The target is the Rho termination factor-like N-terminal domain-containing protein.

Target sequence: MAYVTYKGTNASLTLHGTRFEPKVPVLIESESVLKKLRDRVDFEIREEKVIPLEDLTLVQLKDKAKASEIEGFSDMKKPELIKALRDKENAALGDDLGGKKEKDNANTDDPPTA

Starting minibinder sequence: SPLYRATYIETGRSVIVTRRQLDEVVRMYVKRRYGVSDDDLEIEVAPRKGGFQIFVVFYEEPNVRRPIMLVRRVPPQ

Structure prediction before any mutation:
Amino acid sequence: MAYVTYKGTNASLTLHGTRFEPKVPVLIESESVLKKLRDRVDFEIREEKVIPLEDLTLVQLKDKAKASEIEGFSDMKKPELIKALRDKENAALGDDLGGKKEKDNANTDDPPTA
Amino acid sequence: SPLYRATYIETGRSVIVTRRQLDEVVRMYVKRRYGVSDDDLEIEVAPRKGGFQIFVVFYEEPNVRRPIMLVRRVPPQ
């Protein structure tokens, strides 16, 4: 995955299900989309290194837990936060419909289009 | 926040929108008008004096910009 910044002259540009504005980085997780964008001179791509939950600070883990709506996160220690976040991610990755929403929010799930 | 008059080039009809609403209106119009997925085209919002010009570019014809909307800022009152 990578952060992609549009560098062209349009006020905004929408392609591959993603809206870009000049100077505003957008996280793109899809390698197929990144491959198409790498061929264009009007985009700058900065590769994003995935940081394991174990390498996040307590403050960062609490921020993620708050965003994931985990109750009682402010009182949790680091191992508890990591476990709660993993349990939430694993539930999202199961065979229910919610799992796809957290991976690539751009133009996923398009087999019937075109 | 500023308002814009977005005029559809094909029909001459207009809507009044904010900048944020403009992006939504454009996306919805493109899907309805062309019946295509996000994988077939890009939408360009190009700056113009007093507003924007909006184009669609199909990936199979990357050098052909098809204007679909003319957008003018509505003067503040």
């Amino acid at each position: 995955m990578a952060y992609v910044t549009y560098k062209g002259t349009n006020a905004s540009l929408t392609l591959h299900g993603t809206r870009f504005e000049p100077k505003v980085p957008v996280l793109i997780e899809s390698e197929s989309v990144l491959k198409k964008l790498r061929d264009r001179v009007d985009f700058e791509i900065r590769e994003e290194k995935v940081i394991p939950l174990e390498d996040l600070t307590l403050v960062q883990l609490k921020d993620k837990a708050k965003a994931s709506e985990i109750e009682g996160f402010s009182d949790m220690k680091k191992p508890e936060l990591i476990k709660a976040l993993r349990d939430k991610e694993n539930a999202a990755l199961g065979d229910d419909l919610g799992g796809k929403k957290e991976k690539d929010n751009a133009n996923t799930d398009d087999p019937p289009t075109a | 926040s500023p308002l814009y008059r977005a005029t559809y080039i094909e029909t001459g009809r207009s809507v009044i929108v904010t900048r944020r609403q403009l992006d939504e209106v454009v996306r919805m119009y493109v899907k309805r008008r062309y019946g295509v997925s996000d994988d077939d085209l890009e939408i360009e919002v190009a700056p113009r004096k007093g507003g924007f010009q909006i184009f669609v570019v199909f990936y199979e014809e990357p050098n052909v910009r098809r204007p679909i909307m003319l957008v003018r800022r509505v003067p503040p009152q």

All structures and binding outcomes here are computational estimates, and none has been measured.

Problem: With the starting design as the incumbent, or best so far, what happens to predicted binding if we make the binder replacements D38E and F52I?

Solution: Predicted binding gets much weaker, so the incumbent stays. Binder Asp38, in a loop, rests against target His16 and Gly17, while Phe52, in strand 4, lies against target Ala11. The variant cannot be placed reliably on the target. The longer acid or the lost aromatic ring may spoil the fit, but their effects cannot be separated.

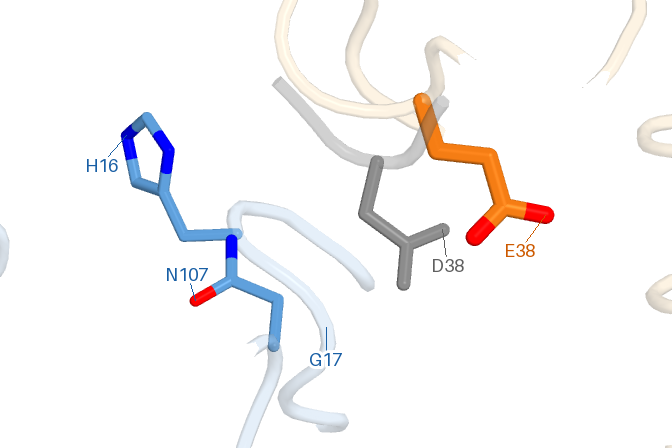
D38E is overlaid on the incumbent's pose near target His16, Gly17 and Asn107, with the old side chain gray, the new one orange and target residues blue. Throughout, dashed lines are the polar contacts of just the one model drawn; the text goes by what most predictions agree on, which may be fewer bonds.

Problem: Which direction does predicted binding move with V45I?

Solution: It moves downward. Binder Val45, in strand 3, forms backbone hydrogen bonds with target Ala11 and Ser12, whereas the variant has no dependable binding mode. Isoleucine also suits strands, so its extra bulk may be what disturbs the pairing.

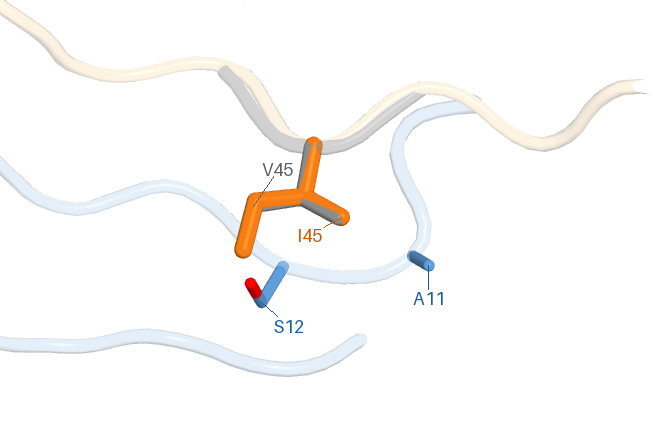
V45I is overlaid on the incumbent's pose beside target Ala11 and Ser12.

Problem: Should A46G be avoided?

Solution: Yes, predicted binding drops. Binder Ala46, in strand 3, only grazes target Asn10 and Ala11, yet with glycine the complex becomes uncertain. Added flexibility may loosen the strand right beside the backbone bonds of Val45.

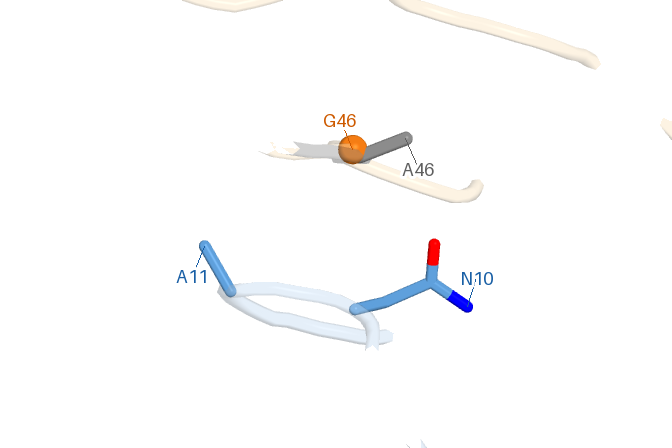
A46G is shown with target Asn10 and Ala11.

Problem: Is the A46I variant predicted to hold on to the target more tightly?

Solution: Seemingly not; its modelled grip loosens greatly. Alanine's light contact with target Asn10 and Ala11 gives way to an unresolved interface. Since both removing and enlarging this side chain fare poorly, the position probably needs something small that still restrains the backbone.

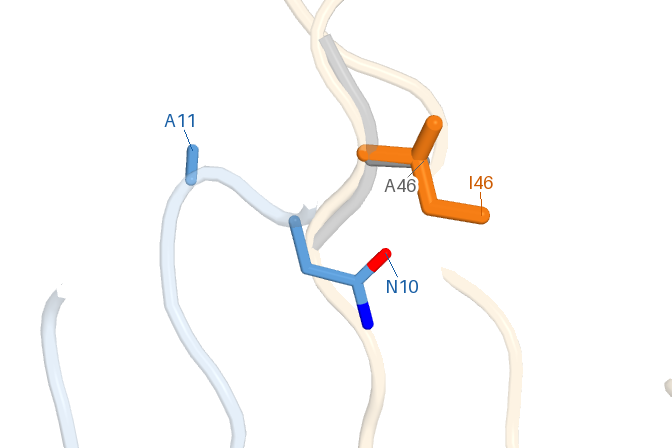
A46I is shown with target Asn10 and Ala11.

Problem: How does the D23A variant stack up against the incumbent on predicted binding?

Solution: It falls far behind. Binder Asp23, in helix 1, lies against target Arg19 and forms a salt bridge with it. Alanine cannot pair with that positive charge, which plausibly explains why no convincing complex emerges.

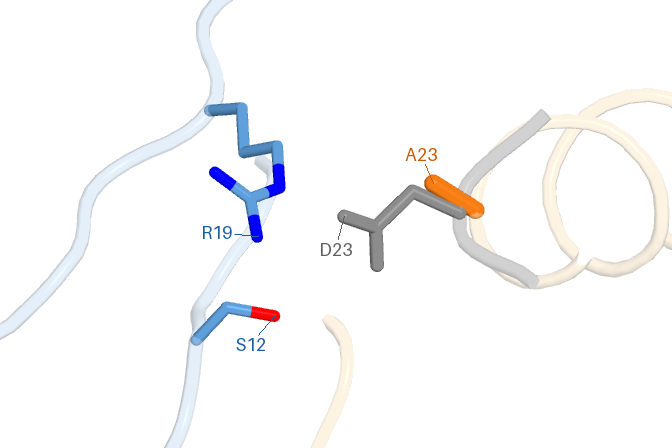
D23A is overlaid on the incumbent's pose near target Ser12 and Arg19.

Problem: Does the R19E variant gain or lose predicted affinity for the target?

Solution: Neither; computed affinity is about unchanged, and the incumbent stays. Binder Arg19, in helix 1, hydrogen-bonds to target Ser12 but sits near the like charge of the target's own Arg19. With glutamate the binder shifts, and the new side chain only brushes that arginine. Relief from repulsion may offset the lost hydrogen bond.

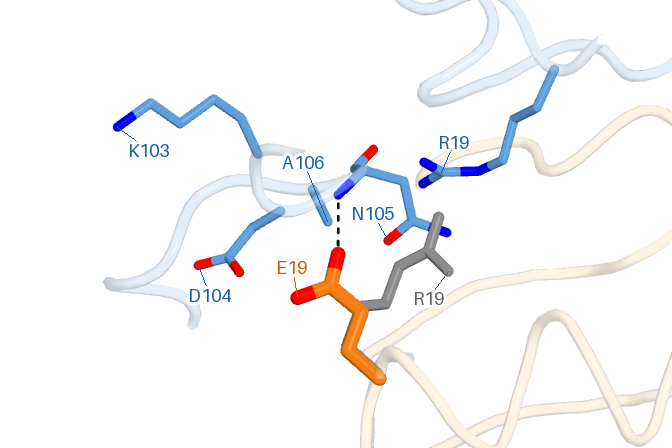
R19E is shown with target Arg19 and Lys103 through Ala106, with the old binder overlaid on the new pose.

Problem: What happens to predicted binding if we go with I43T and F52M?

Solution: It gets much weaker. Binder Ile43, in strand 3, pairs its backbone with target Thr14, and Phe52 contacts target Ala11. The variant has no trustworthy placement. Threonine keeps the same backbone groups, so lost hydrophobic support at either position is a possible cause, though neither replacement is isolated.

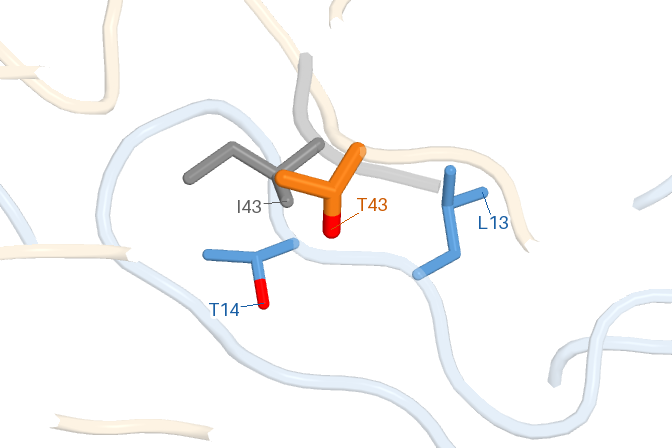
I43T is overlaid on the incumbent's pose beside target Leu13 and Thr14.

Problem: Which direction does modelled binding move with V45M?

Solution: It moves downward. Valine's backbone pairing with target Ala11 and Ser12 gives way to an uncertain arrangement. Flexible methionine and branched isoleucine both fall short here, suggesting that valine's compact size matters.

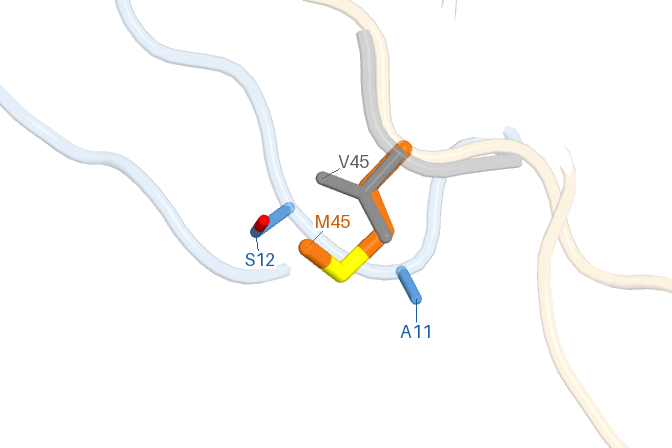
V45M is overlaid on the incumbent's pose beside target Ala11 and Ser12.

Problem: Should Y59E be avoided?

Solution: Not necessarily; it is predicted to be roughly neutral, though it is not carried forward. Binder Tyr59, in a loop, leans on target His16. Glutamate instead forms a salt bridge with target Lys36 as the binder repositions, apparently trading one contact for another of similar value.

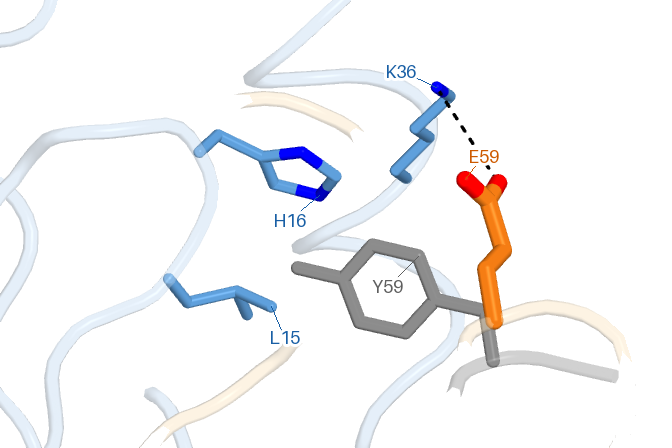
Y59E is shown with target Leu15, His16 and Lys36.

Problem: Is the variant with D23Q and P47S expected to hold the target more tightly?

Solution: Seemingly not; its predicted grip loosens sharply. Binder Asp23 pairs with target Arg19, and Pro47, in strand 3, sits against target Asn10. The variant finds no clear seat on the target. Glutamine removes the charge and serine removes a rigid ring. D23A suggests that the charge loss could suffice, but either replacement may contribute.

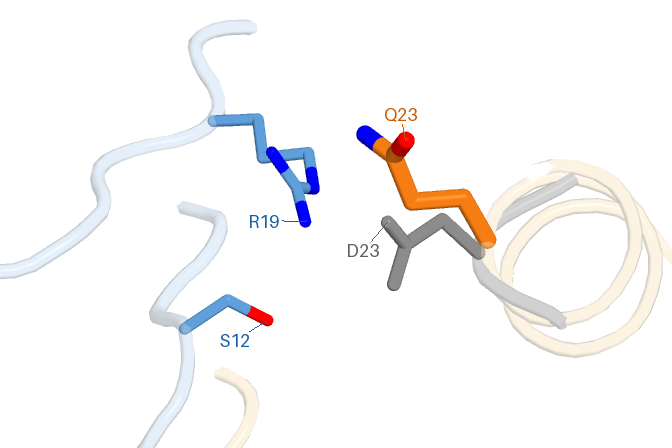
D23Q is overlaid on the incumbent's pose near target Ser12 and Arg19.

Problem: How does the variant with R27V and E44Q compare with the incumbent on predicted binding?

Solution: It comes out ahead and becomes the incumbent. Binder Arg27, in helix 1, has no lasting target contact, whereas valine lightly touches target Thr14 in a shifted pose. In strand 3, Gln44 lies against target Asn10 and Leu13 as glutamate does. A small nonpolar residue may suit the approach to Thr14, but neither replacement can take the credit alone.

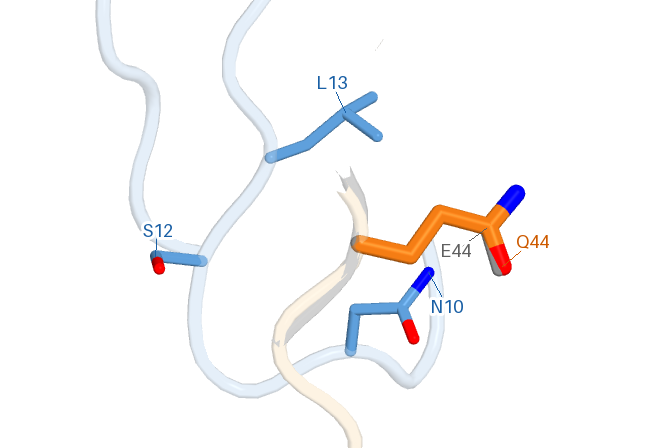
E44Q is shown with target Asn10, Ser12 and Leu13, with the old binder overlaid on the new pose.

Problem: Does the variant with Q21E and Q44E gain or lose predicted affinity?

Solution: Neither; it stays about level, and the incumbent keeps both glutamines. Binder position 21, in helix 1, has no regular target partner with either residue. Position 44 keeps its contacts with target Asn10 and Leu13, although the binder moves. This hints that R27V matters more than E44Q in the previous gain, but Q21E clouds the comparison.

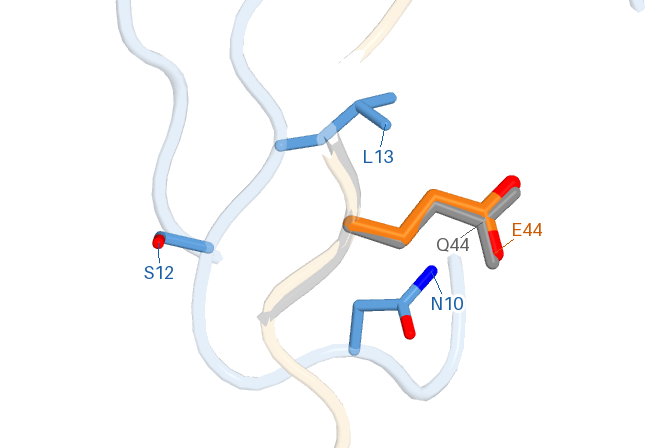
Q44E is shown with target Asn10, Ser12 and Leu13.

Problem: What happens to computed binding if we go with Q44S?

Solution: It gets weaker. Binder Gln44 reaches both Asn10 and Leu13 on the target, while serine keeps only Asn10. Glutamine and glutamate are both long enough to lie against the leucine, so reach seems more important here than charge.

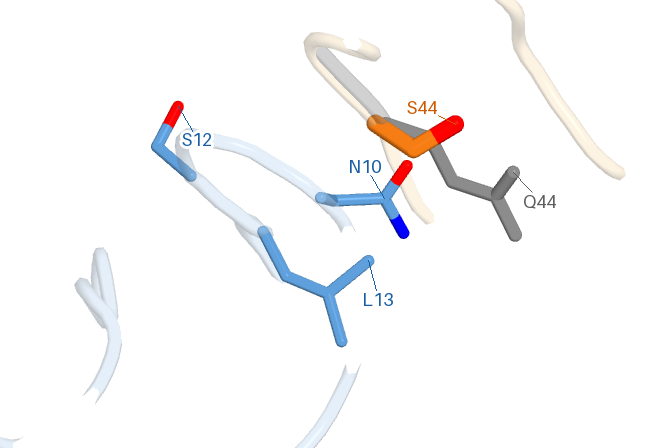
Q44S is shown with target Asn10, Ser12 and Leu13.

Problem: Which direction does predicted binding move with V26G?

Solution: It moves upward, and V26G joins the incumbent. Neither valine nor glycine at this helix 1 position makes a consistent target contact. However, the binder resettles so that Asp23 gains a hydrogen bond to target Thr14 and Val27 nestles against the same residue. Glycine usually costs helix stability, but removing bulk here may let the helix sit more favorably.

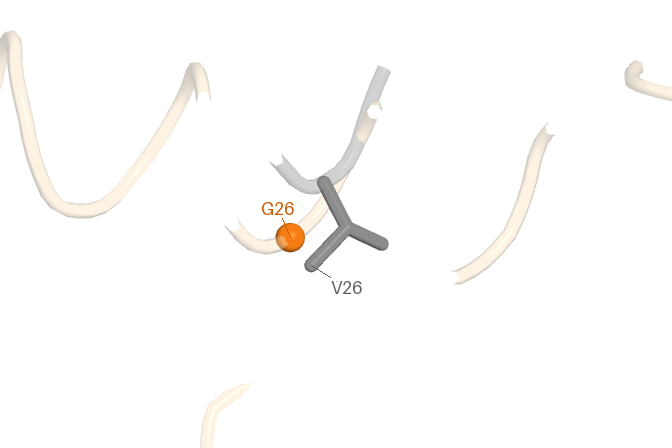
V26G is shown with the old binder overlaid on the new pose and no target residue near enough to draw.

Problem: Should the combination of S1N and R19K be avoided?

Solution: Not necessarily; predicted binding is about the same, and the incumbent stands. Binder position 1, in the terminal loop, engages the target with neither residue. Lys19 loses arginine's hydrogen bond to target Ser12 and only skims target Arg19. Meanwhile, binder Asp23 settles against target Thr14, and binder Arg20 nears the like charge of target Arg19. These changes may cancel out.

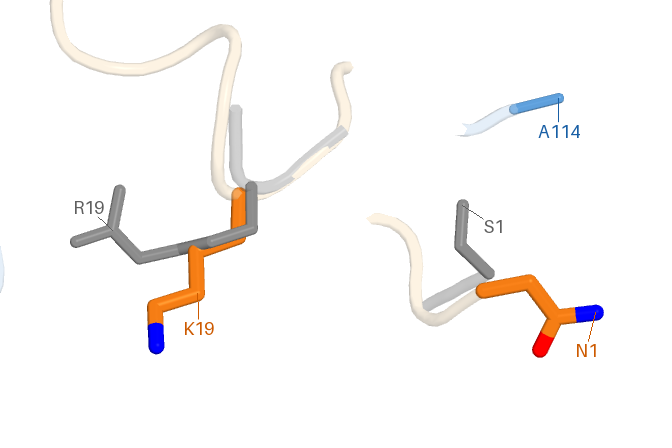
R19K and S1N are shown with target Ala114, with the old binder overlaid on the new pose.

Problem: Is the D23Y variant predicted to hold on to the target more tightly?

Solution: Seemingly not; its computed grip is far looser. Binder Asp23 now hydrogen-bonds to target Ser12 and Thr14 as well as forming its salt bridge with target Arg19. Bulky, uncharged tyrosine leaves no credible docking arrangement. Together with the alanine and glutamine variants, this points to a need for a short acid.

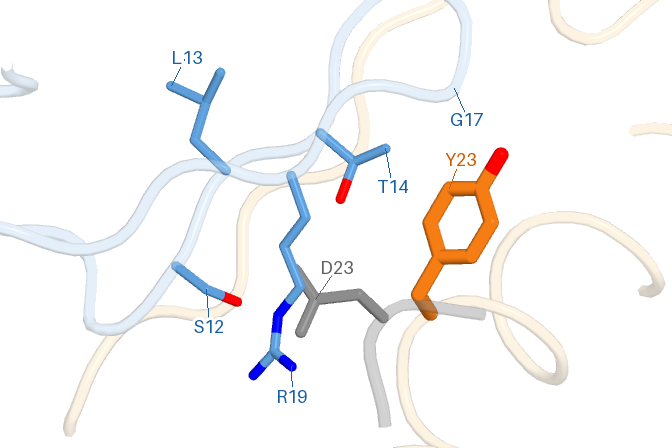
D23Y is shown with target Ser12, Leu13, Thr14, Gly17 and Arg19.

Problem: How does the E42D variant stack up against the incumbent on predicted binding?

Solution: It lands far behind. Binder Glu42, in strand 3, lies across target Leu13 and Leu15 and forms a salt bridge with target Arg40. Aspartate keeps the bridge and the Leu15 contact but loses Leu13. Charge alone appears insufficient, with glutamate's extra methylene probably supplying important packing.

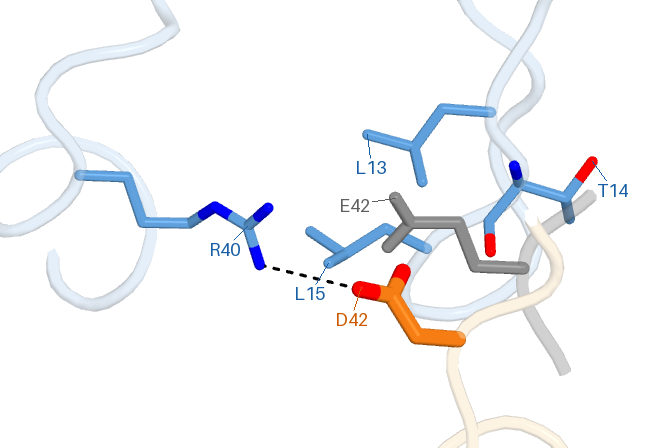
E42D is shown with target Leu13, Thr14, Leu15 and Arg40.

Problem: Does the L41M variant gain or lose predicted affinity?

Solution: It gains predicted affinity and becomes the incumbent. Binder Leu41, in strand 3, grazes target Thr14, Leu15 and His16, and methionine grazes only Thr14 and Leu15, which does not explain the gain. Elsewhere, binder Asp38 and Asp39 come to rest against target His16, and binder Arg65 gains a hydrogen bond to target Asn10. The unbranched side chain may help indirectly by letting these loops settle.

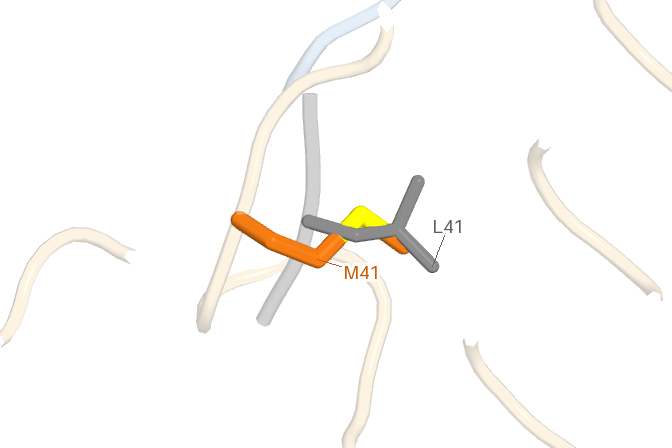
L41M is shown with no target residue near enough to draw.

Problem: What happens to predicted binding if we go with R20K?

Solution: Nothing really; it is roughly unchanged, and the incumbent stays. Binder Arg20, in helix 1, has glancing contacts with target Arg19 and Asp109, while lysine lies more fully against target Arg19. Both carry a positive charge, which may be why the exchange matters little.

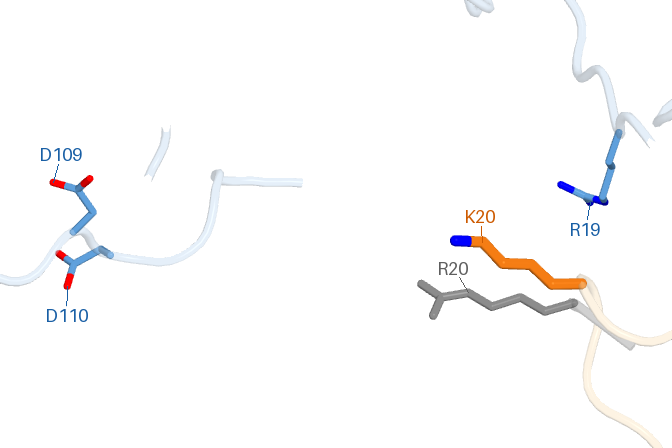
R20K is shown with target Arg19, Asp109 and Asp110.

The best design overall carries V26G, R27V, L41M and E44Q. Its predicted binding is far better than that of the start, and its interface is modelled with confidence.

Final sequence: SPLYRATYIETGRSVIVTRRQLDEVGVMYVKRRYGVSDDDMEIQVAPRKGGFQIFVVFYEEPNVRRPIMLVRRVPPQ

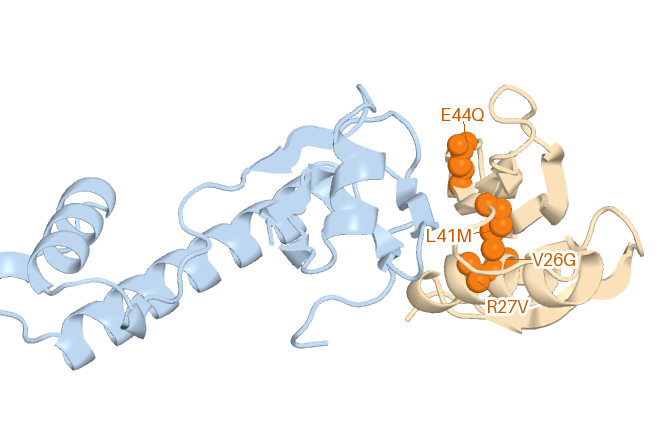
The whole final complex is shown with the target pale blue, the binder pale orange and the side chains that differ from the start as orange spheres.

For this target, the predictions favor a binder strand that pairs with the target's backbone, through Ile43 to target Thr14 and through Val45 to target Ala11 and Ser12. Along that strand they prefer compact valine at 45 and alanine at 46. Positions 42 and 44 need enough length to reach target Leu13: glutamate at 42, which also meets target Leu15 and Arg40, and glutamine or probably glutamate at 44.

On helix 1, the predictions favor aspartate at 23, facing target Ser12, Thr14 and Arg19, with glycine at 26 and, less certainly, valine at 27 against Thr14. Methionine at strand position 41 is favored too, and comes with loop contacts from binder Asp38 and Asp39 to target His16 and from binder Arg65 to target Asn10. Binder positions 19, 20 and 59 tolerate the replacements tried.

The predictions argue against replacing Asp23, shortening the side chains at 42 or 44, enlarging those at 45 or 46, and putting glycine at 46. Binder Asp38, Ile43, Pro47 and Phe52 are also best retained, although the evidence for them comes only from paired replacements.